# A nanobody against a YgfJ family accessory protein

A tryptophan in a surface loop is the landmark of this site: several side chains of the starting nanobody gather around its broad ring. It belongs to the target, a YgfJ family molybdenum hydroxylase accessory protein from Cyclobacteriaceae. All structures and changes in binding described here come from computer prediction, not experiment.

Target sequence: MDKFPIGIIILAAGGSLRLGQPKQLLAYEGKTLLENAINAGRESKAIDCVVVLGGNEEVIRKQLDLKHTWVISNPDWEKGMSASLRLGLKLLITKRSLDAVLLMLVDQPFVDATLLDKMMTKWVNNGKGIVACAYQNTLGVPAIFGKEYFPELLALSDAEGAKKVIYSHPLETMAIDFPLGIVDVDTQQDYEKLLRKS

Starting nanobody: QVQLAETGGGLVQPGGARTLSCAASESIGGNWLLGWYRQAPGKPRELVAEISSFGSTNYGDSLKGRFTISRDNAANTVNLQMNNLAPEDTALYYCNAKRFTDTGVDDYWGQGTQVTVSS

Co-folded model of the target and the binder:
Amino acid sequence: MDKFPIGIIILAAGGSLRLGQPKQLLAYEGKTLLENAINAGRESKAIDCVVVLGGNEEVIRKQLDLKHTWVISNPDWEKGMSASLRLGLKLLITKRSLDAVLLMLVDQPFVDATLLDKMMTKWVNNGKGIVACAYQNTLGVPAIFGKEYFPELLALSDAEGAKKVIYSHPLETMAIDFPLGIVDVDTQQDYEKLLRKS
Amino acid sequence: QVQLAETGGGLVQPGGARTLSCAASESIGGNWLLGWYRQAPGKPRELVAEISSFGSTNYGDSLKGRFTISRDNAANTVNLQMNNLAPEDTALYYCNAKRFTDTGVDDYWGQGTQVTVSS
């Protein structure tokens, strides 16, 4: 079984301020959200996977054994998600020659290896541009970017996000329907709703 | 700037073992990747092993199982345990530290320490 030359970046650097506790460590289905995201990446056909931490790093480091996946800290995590993306991408391309990266978050609990493999298969078979998830009349993460887009990702300002790259290339962007992608954990109420759905 | 000092090189008999150590001049944070590279005569420099501050490791091809990288946060060192050494392991071994920031990667190298495995 062949792995795709695609590396995964799991963005997990947020401070979880609205939630009031580290969302990375919230329990769901017997593991933390961070562990579930790592397992999704590791169970997928991606050739490599890295996690970017920042906020709550000390607590996460004490509670979880992370030696089995690549983890790096972003000391400037407060600048926003694009700073963490740039750092994760630099780590991946320093470690490995890749044809694409897949960007995912820790707070979308329904992202799993099945979705990731579907995205990677579509990317390989259909022009090798951008694959994005469609939910609630928008395109977003998880998303795959071919290596020709790495300079644009690295050039994002602190105020910009990966959506800017997606929407700048409509002819090279394919969508995968993922209606559960609208479910994310940002508040305690979001988490309580998630637990009722399980 | 970070300075890296390697120790532990020297002459080793085939089948032998050796530990290389690298001391960093300042504390290495969570955005640093530490590692060992080697360069045999007439060959390009190649990755031997690297380790994150969280203990994640990566090894060059065919080196896993014989070589083990570890770090000692209290001593601010990174170590390479090399077992079952063979003449093809003869090389100049370099300590490396990479600091990742959102704007770039800073790359620091030690002077290198020679490991020679007699044939």

Numbering runs sequentially along each chain, with no antibody scheme. The tryptophan is target Trp70, contacted by binder Leu33, Glu50, Ser52, Ser56 and Asn58. Each design makes substitutions in the nanobody and is compared with the incumbent, the best design so far.

## The CDR3 aromatic and CDR1

F100E, in CDR3, ranks far lower than the starting design. Phe100 lies against target Ile72 and the helix residues Leu87, Lys90, Leu91 and Thr94. With glutamate, the model finds no reliable binding arrangement. A carboxylate is probably costly to bury on this largely nonpolar patch, even beside a lysine.

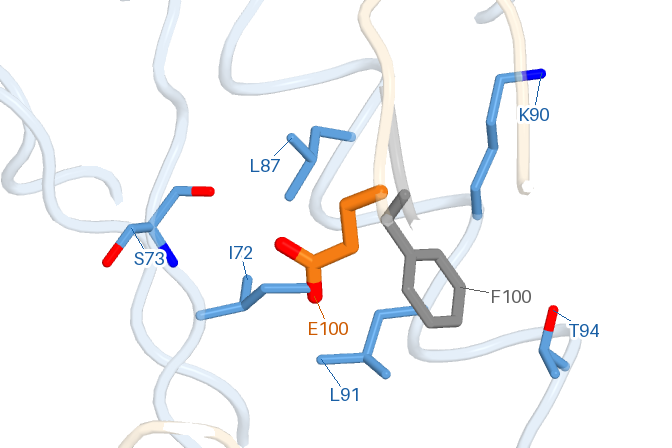
F100E overlaid on the earlier pose near target Ile72, Leu87, Lys90, Leu91 and Thr94, with the old side chain gray, the new one orange and target residues blue. Only one of the repeated predictions is pictured each time, with dashes for its possible hydrogen bonds; the text goes by what most predictions agree on, which may be fewer bonds.

L33I, in CDR1, ranks higher and becomes the incumbent. Leucine touches target Trp70, whereas isoleucine also reaches Ile72. The two are isomers, so the gain plausibly reflects shape: branching nearer the backbone may suit this nonpolar surface.

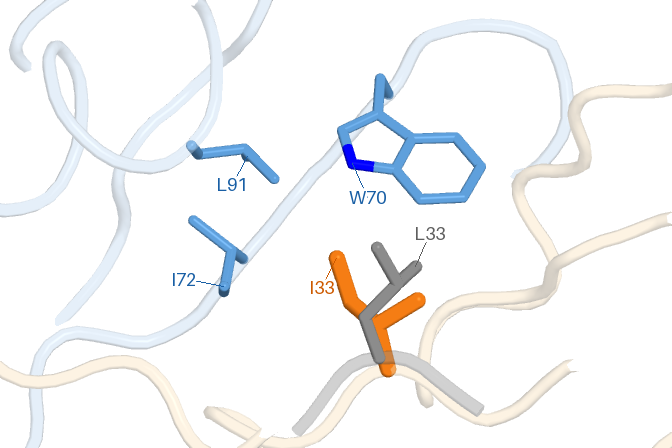
L33I with target Trp70, Ile72 and Leu91.

Nearby in CDR1, N31M ranks far lower. Asn31 rests on target Pro75, and the methionine design has no dependable pose. Methionine might seem a natural partner for proline, but a short polar side chain may fit better or help shape the loop.

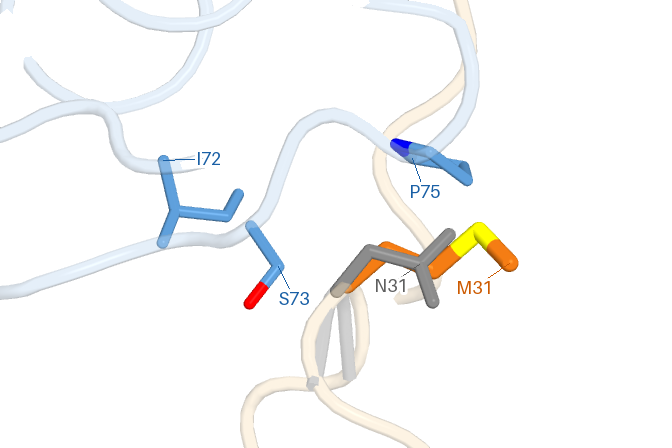
N31M with target Ile72, Ser73 and Pro75.

## The CDR2 pocket and its rim

Pairing F54L in CDR2 with F100M in CDR3 gives a design that ranks far lower. Phe54 occupies a pocket lined by target Leu53, Glu57, Arg61, Leu66, Val71 and Ile72, while Phe100 covers the helix patch. The complex is no longer confidently predicted. Both replacements are hydrophobic, which suggests that ring size or shape matters at one position at least.

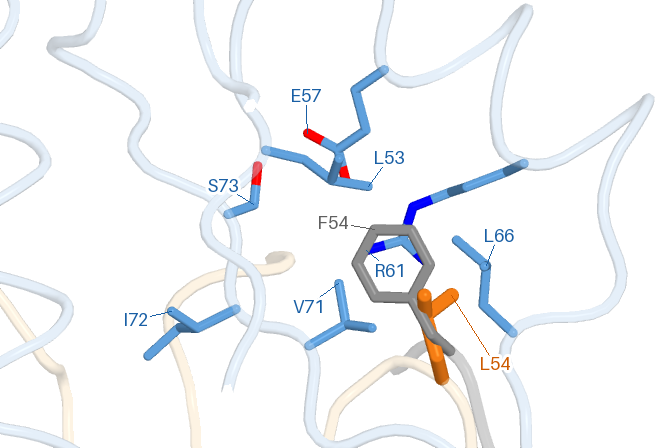
F54L with target Leu53, Glu57, Arg61, Leu66, Val71 and Ile72.

F54Y ranks about level with the incumbent, which stays. Tyrosine keeps most of the pocket contacts and hydrogen-bonds to target Glu57, but loses Ile72. Binder Ser52 gains contact with Trp70, while it and Ser56 lose hydrogen bonds to the target's Val71 backbone. These gains and losses appear to cancel.

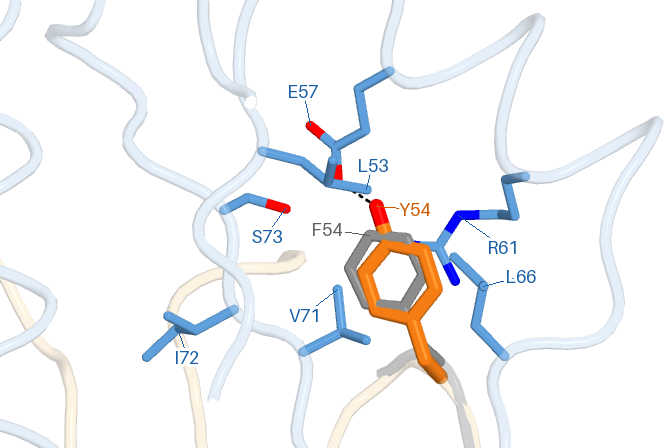
F54Y with target Leu53, Glu57, Arg61, Leu66, Val71 and Ile72.

G30S in CDR1 together with G104S in CDR3 ranks higher, and both are carried forward. Ser30 retains glycine's backbone-to-backbone hydrogen bond with target Ser73 and adds a hydrogen bond to Glu57. Position 104 only grazes target Lys90 before and after. Elsewhere, binder Ser52 meets Trp70 and Phe100 meets Leu87, while Ile33 leaves Ile72 and the Val71 backbone bonds disappear. The new polar contact may help, as may stiffer loops, but neither substitution can be credited alone.

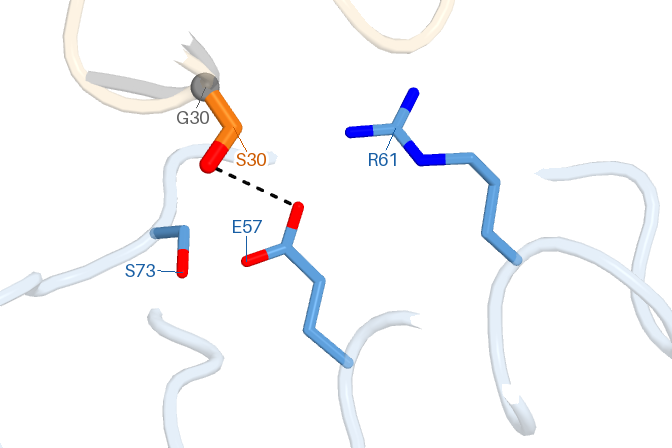
G30S with target Glu57, Arg61 and Ser73.

## The helix face and the strand beside Trp70

With T101Y in CDR3, the design ranks far lower. Thr101 only brushes target Leu87 and Lys90, yet tyrosine leaves the model unable to place the nanobody with confidence. The ring may crowd the helix or disturb the loop that presents binder Phe100.

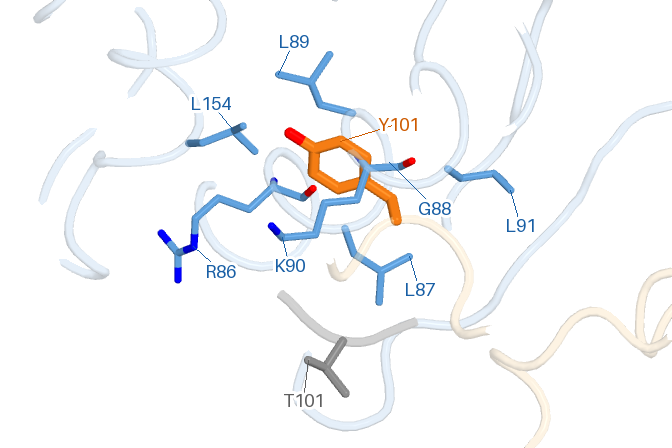
T101Y overlaid on the earlier pose, beside target Arg86, Leu87, Lys90 and Leu91.

N31M combined with S52L in CDR2 ranks far lower. Met31 keeps target Pro75 and reaches Leu87, and Leu52 contacts Trp70 as serine does. Binder Thr101 and Asp102 gain backbone hydrogen bonds to Lys90. However, binder Ser30 loses its bonds to Glu57 and Ser73, and Ile33 leaves Trp70, suggesting that CDR1 is displaced. Since N31M alone also ranks far lower, the effect of S52L is unclear.

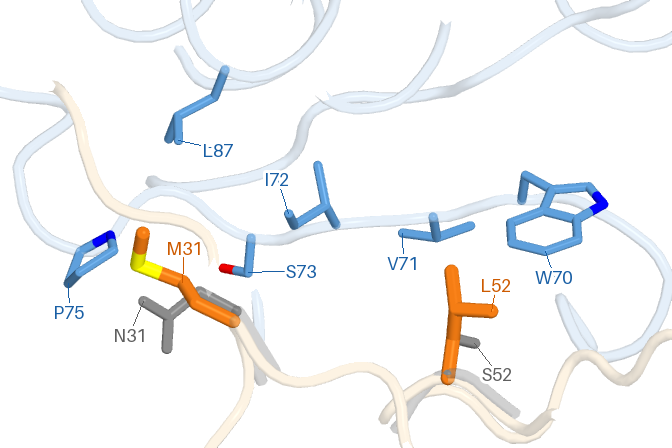
N31M and S52L with target Trp70, Ile72, Ser73, Pro75 and Leu87.

I51W in CDR2 with K98E in CDR3 leaves the ranking essentially unchanged, and neither is kept. Position 51 hardly meets target Trp70 with either side chain. Lys98 lies against target Thr94, whereas Glu98 forms a salt bridge with Lys95. Binder Ile33 gains Leu91 and Lys95, and Phe54 gains Ser73, but Ser53 loses a hydrogen bond to Arg61. An attractive new charge pair need not improve the whole interface.

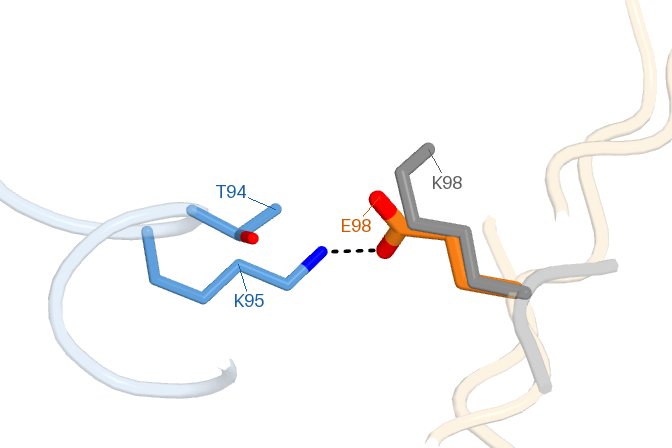
K98E with target Thr94 and Lys95.

N31M with T101W ranks far lower. The incumbent's contact with target Pro75 and its light touch on Leu87 and Lys90 give way to an uncertain pose. Each position has already responded poorly to a larger residue, so either substitution could be responsible.

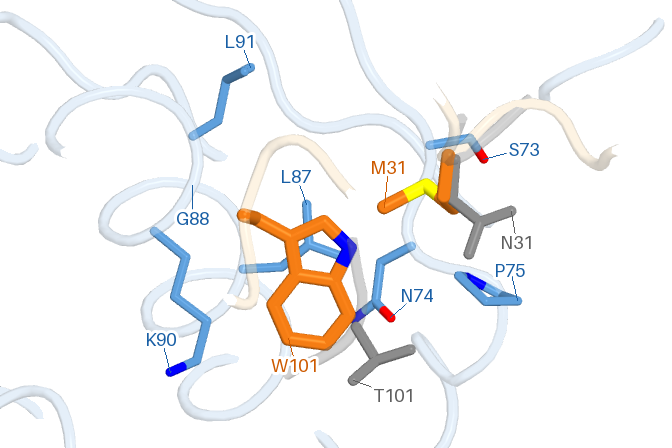
T101W and N31M overlaid on the earlier pose, near target Ser73, Pro75, Leu87, Lys90 and Leu91.

## Arg61 and the polar margins

S53A in CDR2 with the reversion S104G ranks lower. Ser53 hydrogen-bonds to target Arg61 through both backbone and side chain, whereas alanine makes only glancing contact. Position 104 still just skims Lys90. Binder Ser30 picks up a bond to Arg61 and Phe54 touches Ser73, apparently without compensating. The missing Ser53 hydroxyl is a likely cause, though the reversion may contribute.

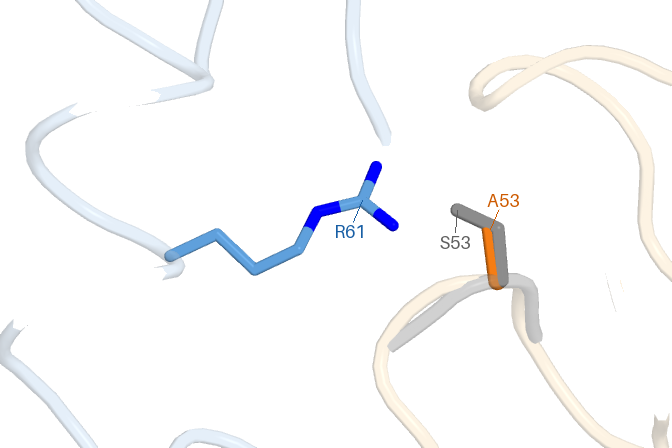
S53A with target Arg61.

D106N, in CDR3, ranks about the same and is not adopted. Neither aspartate nor asparagine makes lasting contact with the target, so this charge seems to matter little.

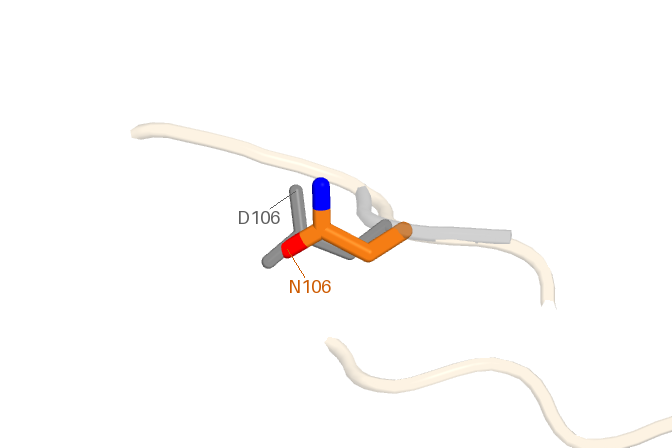
D106N, with no target residue close enough to be drawn.

S53I on its own ranks lower. Serine's hydrogen bonds to target Arg61 vanish, and isoleucine finds no stable contact in return. Like the alanine design, this suggests that the arginine is better met by a small polar side chain than by hydrocarbon.

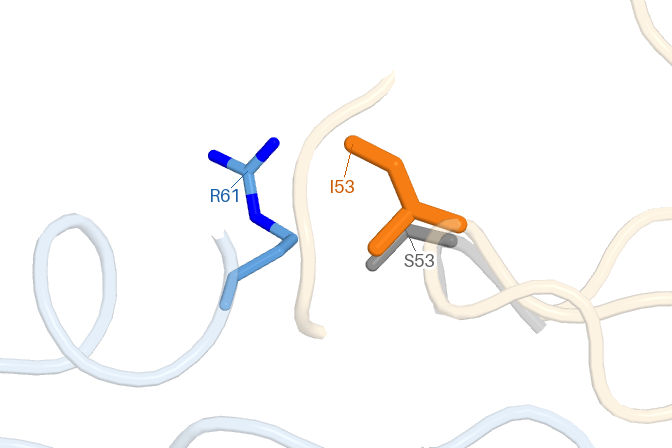
S53I with target Arg61.

For S30D, the ranking holds about steady, so serine stays. Aspartate keeps the backbone bond to target Ser73 and trades the Glu57 hydrogen bond for a salt bridge with Arg61, but sits near the like charges of Glu57 and Glu58. Binder Ser53 loses a bond to Arg61, Phe54 exchanges Glu57 for Ser73, and Ile33 regains Ile72. Attraction and repulsion plausibly balance on this mixed-charge surface.

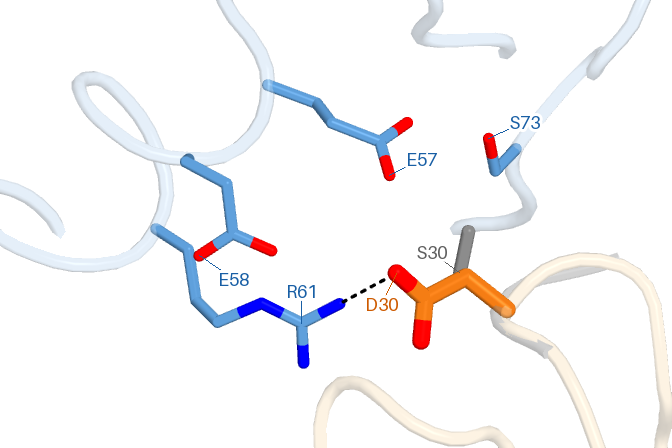
S30D with target Glu57, Glu58, Arg61 and Ser73.

## Around Leu87 and Trp70

T101Q ranks far lower. Where threonine lightly touches target Leu87 and Lys90, glutamine yields no trustworthy pose. Aromatic bulk therefore cannot be the whole explanation at this position. Every replacement tried is longer and lacks threonine's branch next to the backbone, so limited room or loop shape may be the constraint.

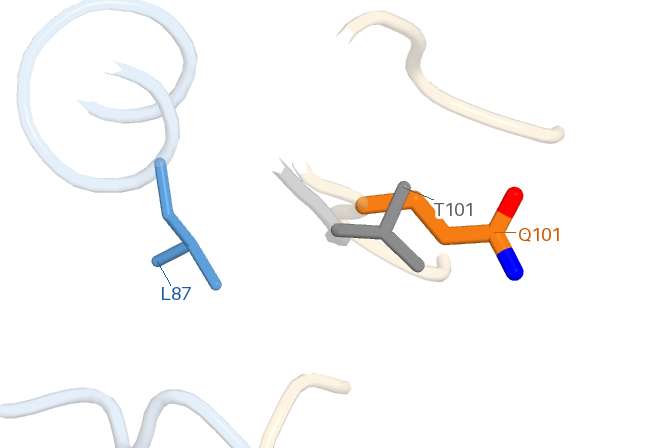
T101Q overlaid on the earlier pose, beside target Leu87.

E50L, in CDR2, ranks lower. Glutamate and leucine both lie against target Trp70, and binder Ile33 even regains Ile72. The contacts do not explain the drop.

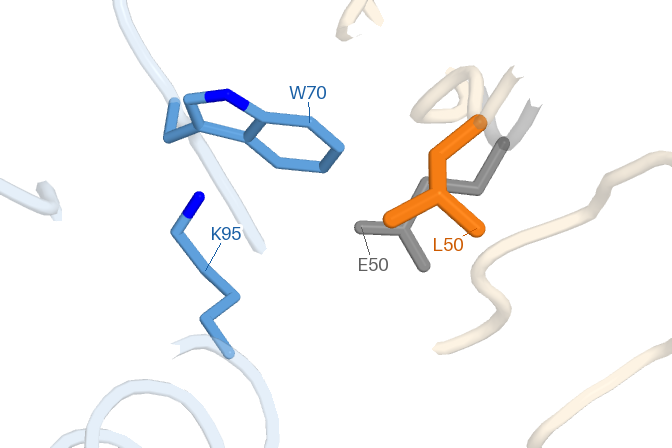
E50L with target Trp70 and Lys95.

## What this target asks of a binder

The best design overall carries G30S, L33I and G104S. It ranks far higher than the start, and its interface is predicted with confidence.

Final nanobody: QVQLAETGGGLVQPGGARTLSCAASESIGSNWILGWYRQAPGKPRELVAEISSFGSTNYGDSLKGRFTISRDNAANTVNLQMNNLAPEDTALYYCNAKRFTDTSVDDYWGQGTQVTVSS

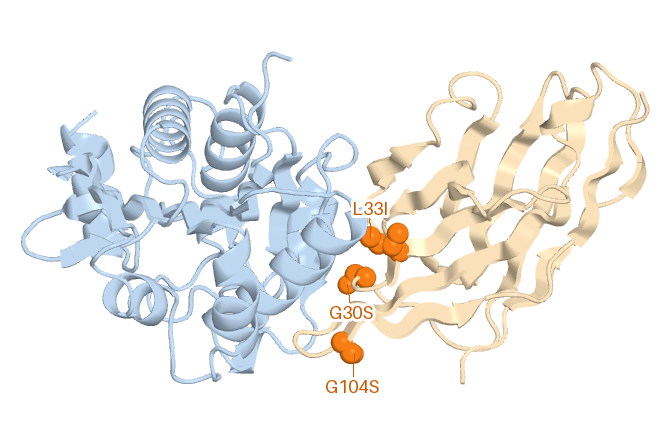
The final complex, with the target pale blue, the binder pale orange and side chains that differ from the start as orange spheres.

The predictions favor an interface built on aromatic rings at binder positions 54 and 100. Phenylalanine or tyrosine at 54 fills the pocket by target Leu53, Leu66 and Val71, while Phe100 covers Ile72, Leu87 and Leu91. Around target Trp70, they prefer isoleucine to leucine at binder position 33 and glutamate to leucine at 50.

At the margins, they favor small polar residues on the binder: Ser53 facing target Arg61, Asn31 on Pro75, and serine or aspartate at 30, with its backbone bonded to Ser73. Ser104 is supported only in combination with Ser30. Binder Asp102 forms salt bridges with target Lys79 and Arg86, although it is never varied.

The predictions argue against glutamate at 100, removing both aromatic rings together, methionine at 31, nonpolar residues at 53 and longer side chains in place of Thr101. The added salt bridges bring no net gain in the designs that carry them, so preserving the fit of the rings and their neighboring loops is the better-supported priority.